The target is a metal-sensing transcriptional repressor from Pseudomonadota.

Target sequence: MAQLQDETARTDLLNRLKRAEGQLRGIQRMVETGESCMDIASQMAAVRKALDSAYVRMTVCFMQQEMQQRFGIEGEKATELDTMLDDVQTLLGKVR

Starting minibinder sequence: SDPLADELFSLFSQAVKNLRKADKAKIMLSKTAGGEKAEELEAAVESYTAKAAALLDQVMDGLINN

All structures and binding outcomes here are computed predictions, not measurements.

## Step 1: L63E

Once L63E is made, the predicted interaction with the target is undermined. Binder L63, near the end of helix 2, rests against target F62, M63 and E66, with a backbone hydrogen bond to R70. The variant cannot be placed reliably, but a charge probably suits this largely nonpolar patch poorly. The starting sequence remains the working design.

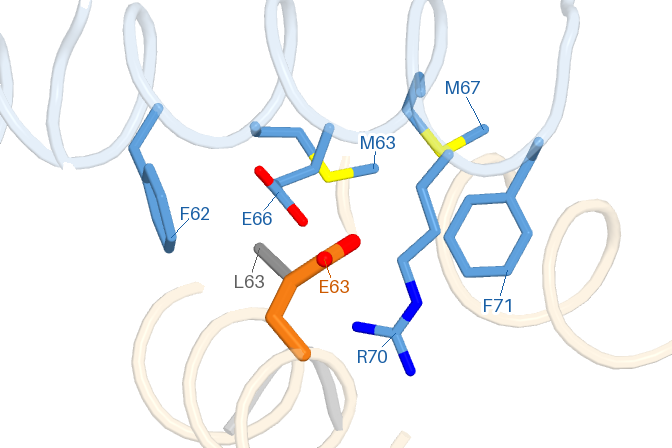
L63E, laid onto the earlier design's pose near target F62, M63, E66 and R70, with the old side chain gray, the new one orange and target residues blue. Here and below, any dashes link polar atoms that lie close in one sampled model; the text goes by what most predictions agree on, which may be fewer bonds.

## Step 2: L63G

One would expect the L63G variant to bind more weakly than the working design. Its pose is also uncertain. Glycine adds no charge but removes the side chain that meets target F62 and M63, suggesting that both substitutions suffer from losing leucine's hydrophobic bulk. Leucine stays.

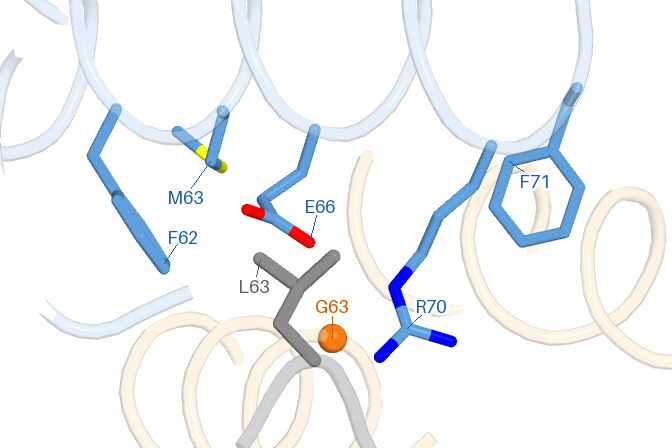
L63G beside target F62, M63, E66 and R70.

## Step 3: M60F

Given M60F, the variant is expected to equal the working design in binding. Phenylalanine on helix 2 covers target T59 and F62, as methionine does. Elsewhere, binder F9 reaches target I73 and binder L19 reaches target L92, with no evident benefit. Methionine is retained.

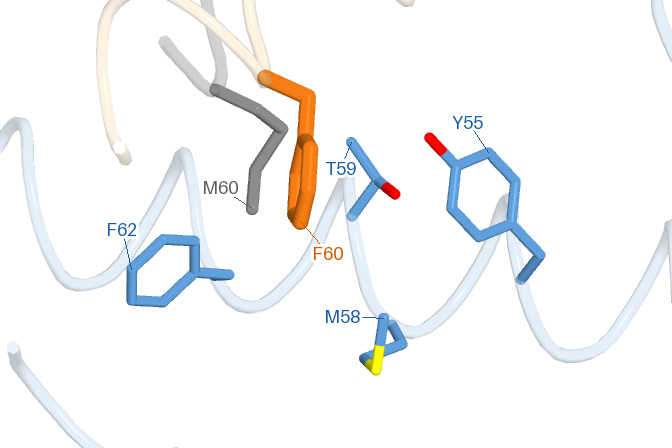
M60F with target Y55, M58, T59 and F62.

## Step 4: A53D

With A53D in place, the modelled interaction is strengthened. Alanine at this helix 2 position has no steady target contact, whereas aspartate forms a salt bridge with target R96. Giving that arginine a polar partner probably explains the gain. Binder L19 also picks up target L92, while binder L63 loses target F62. A53D enters the working design.

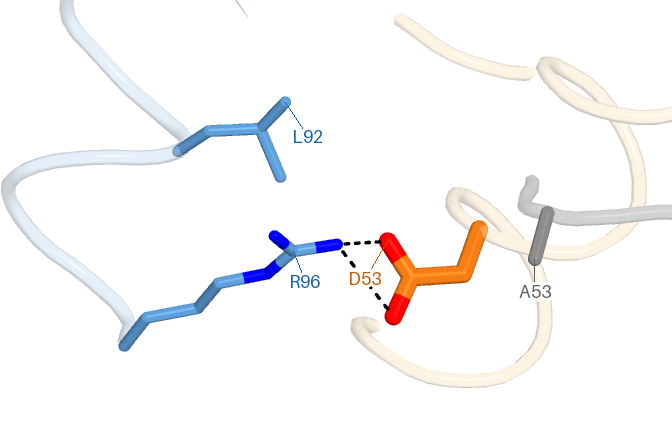
A53D near target L92 and R96.

## Step 5: T49Q

One would expect T49Q to weaken binding relative to the working design. Threonine on helix 2 lies against target V95, and glutamine keeps that contact while adding a hydrogen bond to the valine's backbone.

Other contacts appear too, but binder L19 loses target L92, binder L56 loses target V88, and the salt bridge from binder D23 to target K94 breaks. The longer side chain may shift the interface at a cost that the new bond cannot repay. Threonine stays.

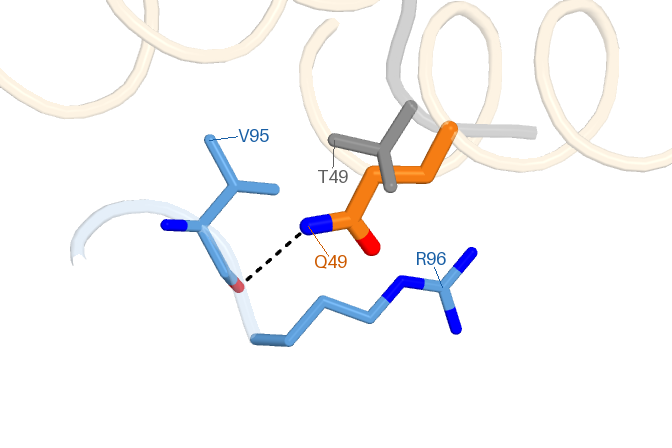
T49Q next to target V95 and R96.

## Step 6: K26S

Given K26S, predicted binding matches that of the working design. The lysine on helix 1 donates a hydrogen bond to the backbone of target K94, while serine makes no lasting contact. That bond appears dispensable, though contacts gained elsewhere could compensate. The substitution is not carried forward.

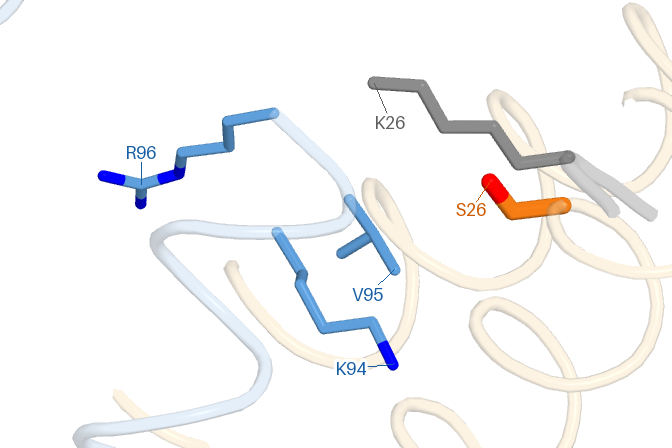
K26S with target K94, V95 and R96.

## Step 7: A5F

Once A5F is made, the predicted interaction grows stronger. Alanine, early in helix 1, touches only target F71. Phenylalanine extends to target I73 and K77 as well, and binder V16 gains contact with target D87. A larger nonpolar side chain likely covers surface that alanine leaves open. The working design becomes A5F+A53D.

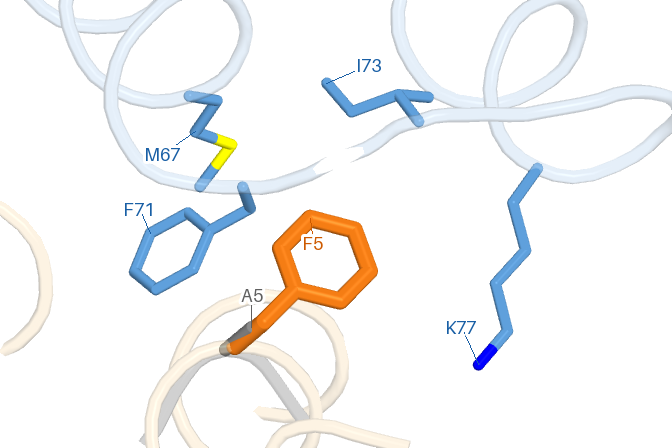
A5F among target M67, F71, I73 and K77.

## Step 8: K26F

One would expect the K26F variant to bind about as tightly as the working design. The hydrogen bond to the backbone of target K94 gives way to a ring lying against target K94 and V95. Nonpolar contact at this edge of the interface seems worth no more than the bond it replaces, and lysine stays.

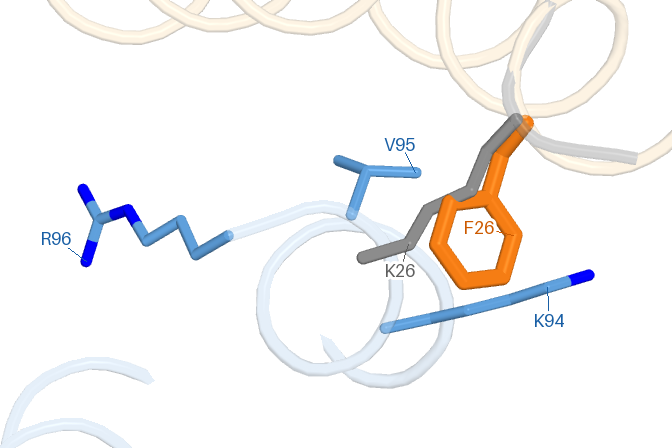
K26F beside target K94, V95 and R96.

## Step 9: I64L

With I64L, the variant is expected to bind on a par with the working design. Both isomers touch target F62 from the end of helix 2, so the position of the branch appears to matter little here. Isoleucine is kept.

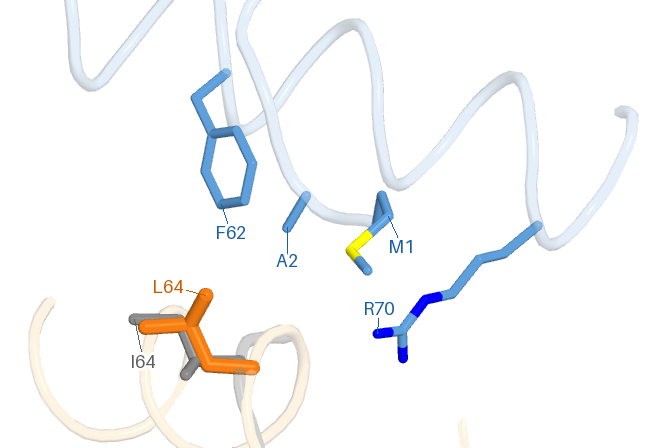
I64L near target M1, A2, F62 and R70.

## Step 10: D53Q

After D53Q, the modelled interaction is preserved. The salt bridge to target R96 becomes a hydrogen bond, and binder T49 also comes against that arginine. A neutral polar partner apparently serves about as well as a charged one. The working design keeps aspartate.

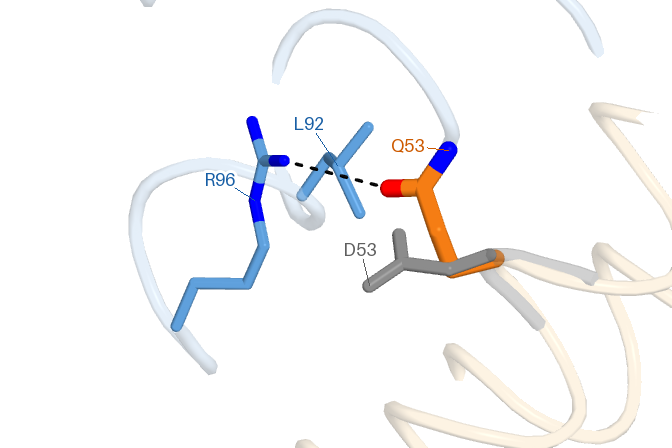
D53Q with target L92 and R96.

## Step 11: L19E

One would expect the L19E variant to bind far more weakly than the working design. Leucine on helix 1 sits in a hydrophobic patch formed by target V88, L91 and L92. No dependable pose emerges for glutamate, but the likely penalty is lost packing combined with the cost of burying a carboxylate away from water. Leucine remains.

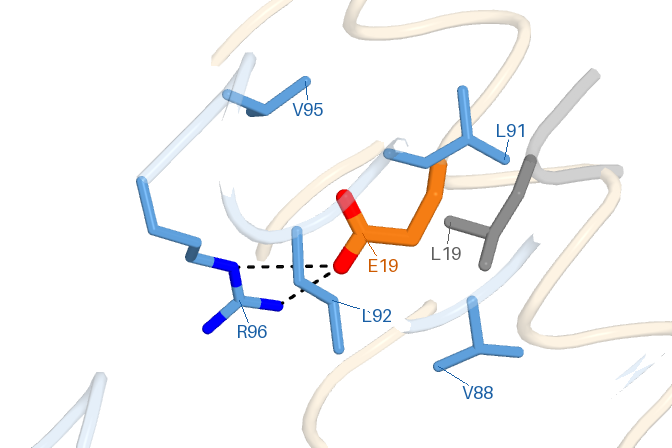
L19E among target V88, L91, L92 and V95.

## Step 12: D53E

Given D53E, the variant is expected to match the working design in binding. Glutamate keeps the salt bridge with target R96 despite its extra methylene, perhaps because the flexible arginine adjusts to either length. Aspartate is retained.

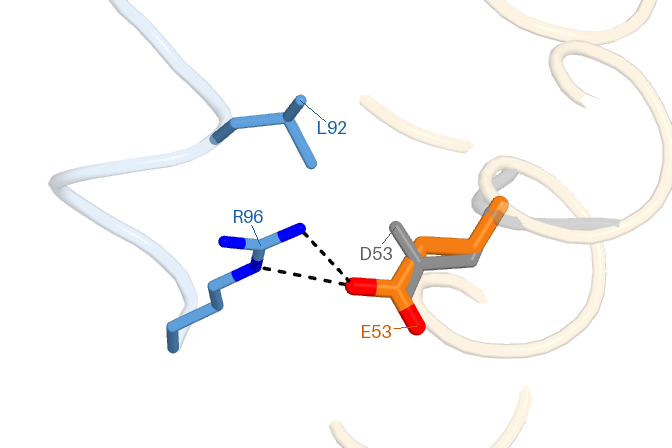
D53E next to target L92 and R96.

## Step 13: K26D

Once K26D is made, the predicted interaction is essentially unchanged. Aspartate loses the hydrogen bond to target K94 and only grazes that residue and V95, while binder V16 loses contact with target D87. Tolerance of a charge reversal suggests that position 26 contributes little. Lysine stays.

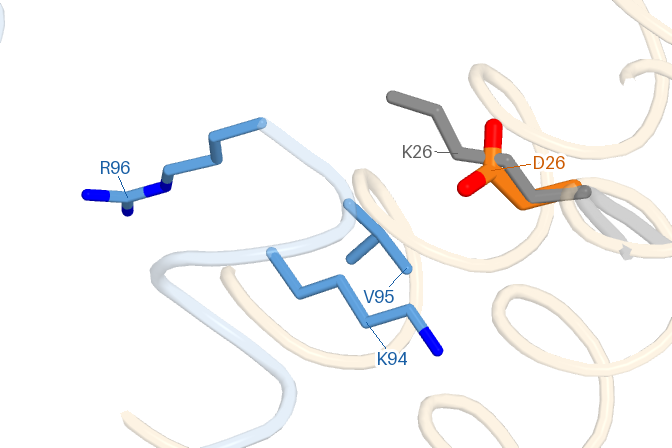
K26D near target K94, V95 and R96.

## Step 14: F5M

One would expect the F5M variant to hold the target about as tightly as the working design does. Methionine keeps target F71 and I73 but gives up K77. Elsewhere, binder F9 gains target M67 and binder D23 loses its salt bridge to target K94. Position 5 seems to need nonpolar reach, with or without a ring. Phenylalanine is kept.

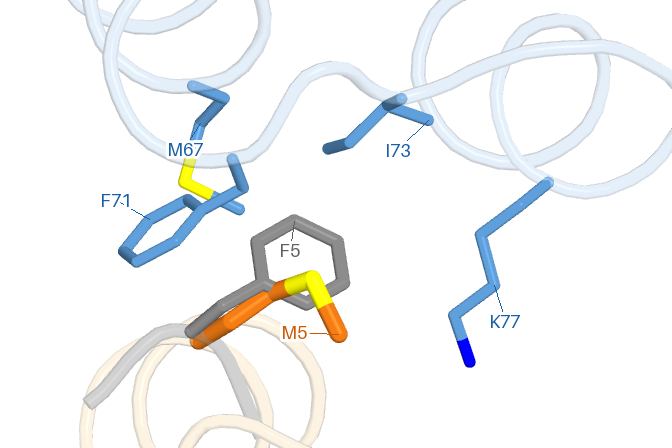
F5M with target M67, F71, I73 and K77.

## Step 15: D2N

With D2N, predicted binding equals that of the working design. Either residue leans on target F71 from the binder's N-terminal loop, so the negative charge looks unimportant. Aspartate remains.

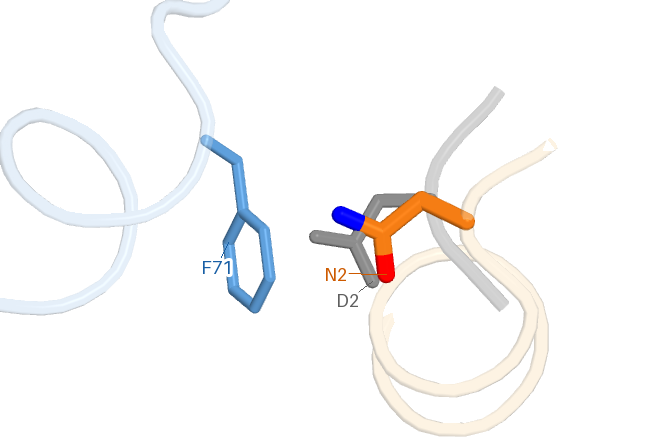
D2N beside target F71.

## Step 16: F12I

Once F12I is made, the predicted interaction is greatly strengthened. Phenylalanine on helix 1 occupies the middle of the interface, against target M63, L81, M84, L85 and V88. Isoleucine keeps M84 and L85, gives up the others and meets target M67. Binder L8 and L63 now reach M67 too, although binder D23 loses its salt bridge to target K94.

A plausible reading is that the smaller side chain lets both binder helices settle more snugly around target M67. The working design becomes A5F+F12I+A53D.

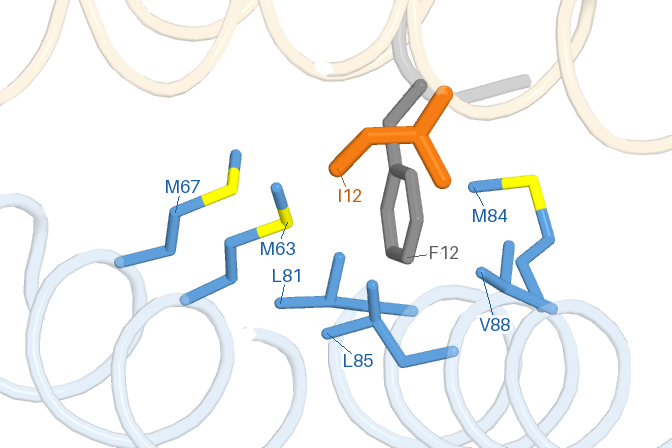
F12I among target M63, M67, L81, M84, L85 and V88.

## Step 17: R20K

One would expect the R20K variant to bind much like the working design. Arginine on helix 1 forms a salt bridge with target D87, whereas lysine merely brushes target D87 and L91. The bridge seems to add little, possibly because water competes for both charges. Arginine stays.

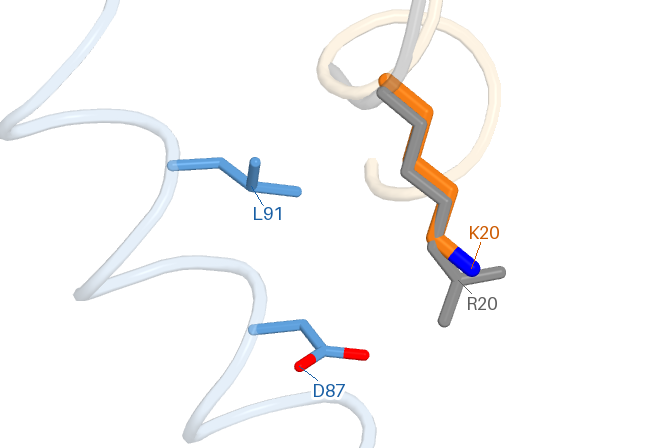
R20K near target D87 and L91.

## Step 18: K26A

Given K26A, the variant is expected to stay level with the working design. Alanine loses both the hydrogen bond to target K94 and the contact with target V95. Meanwhile, binder D23 regains its bridge to K94 and binder I64 touches target M1. The lysine again looks dispensable, but the substitution is not adopted.

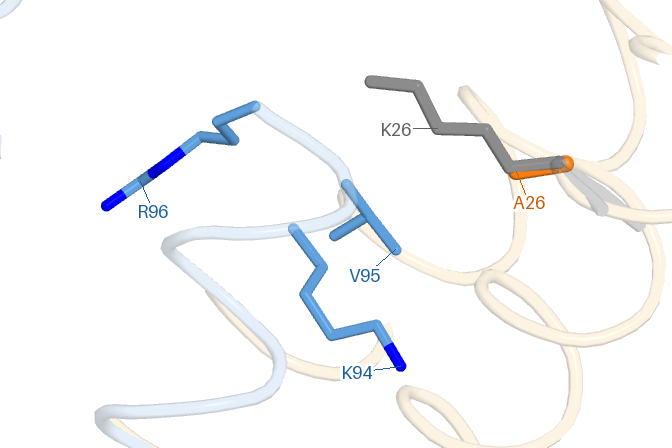
K26A with target K94, V95 and R96.

## Step 19: V16R

With V16R in place, the modelled interaction holds at the level of the working design. Arginine on helix 1 keeps valine's contacts with target M84 and D87 and adds a salt bridge to D87. The cost of ordering and desolvating a long charged side chain may cancel the benefit. Valine is retained.

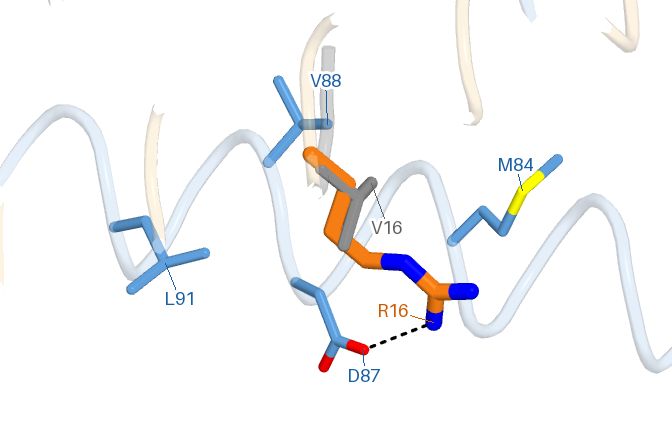
V16R beside target M84, D87, V88 and L91.

## The resulting design and what the predictions favor

The best design overall is A5F+F12I+A53D, which is predicted to bind far better than the starting sequence.

Final sequence: SDPLFDELFSLISQAVKNLRKADKAKIMLSKTAGGEKAEELEAAVESYTAKADALLDQVMDGLINN

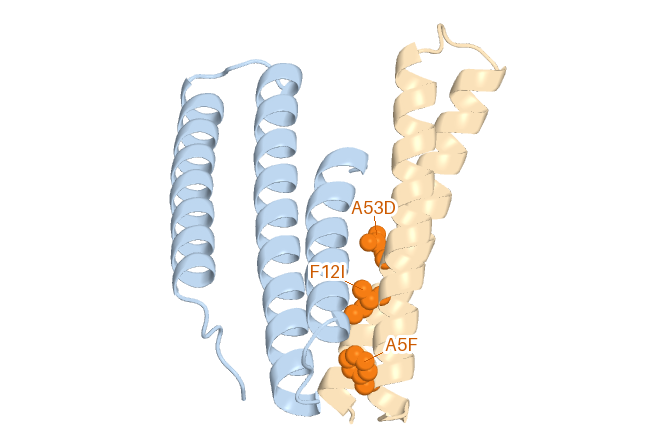
The whole final complex, with the target pale blue, the binder pale orange and the side chains of A5F+F12I+A53D as orange spheres.

The predictions favor a well-fitted hydrophobic face across both binder helices. Leucine is favored at binder position 19, against target V88, L91 and L92, and at position 63, against target F62, M63 and M67. Size preferences are local. Binder position 5 does better with phenylalanine or methionine reaching target F71 and I73, while position 12 does much better with isoleucine than phenylalanine beside target M67, M84 and L85. Binder L8, F9, L56 and V59 also line this face, though no substitution tests them.

Among polar contacts, the predictions favor a partner for target R96 at binder position 53, where aspartate, glutamate and glutamine serve about equally. Binder positions 2, 16, 20, 26, 60 and 64 tolerate the substitutions tried without improving. The changes to avoid are glutamate at binder position 19 or 63, glycine at 63 and glutamine in place of T49. An extra hydrogen bond or salt bridge does not by itself improve predicted binding, and appears a poor trade when it disturbs the hydrophobic fit.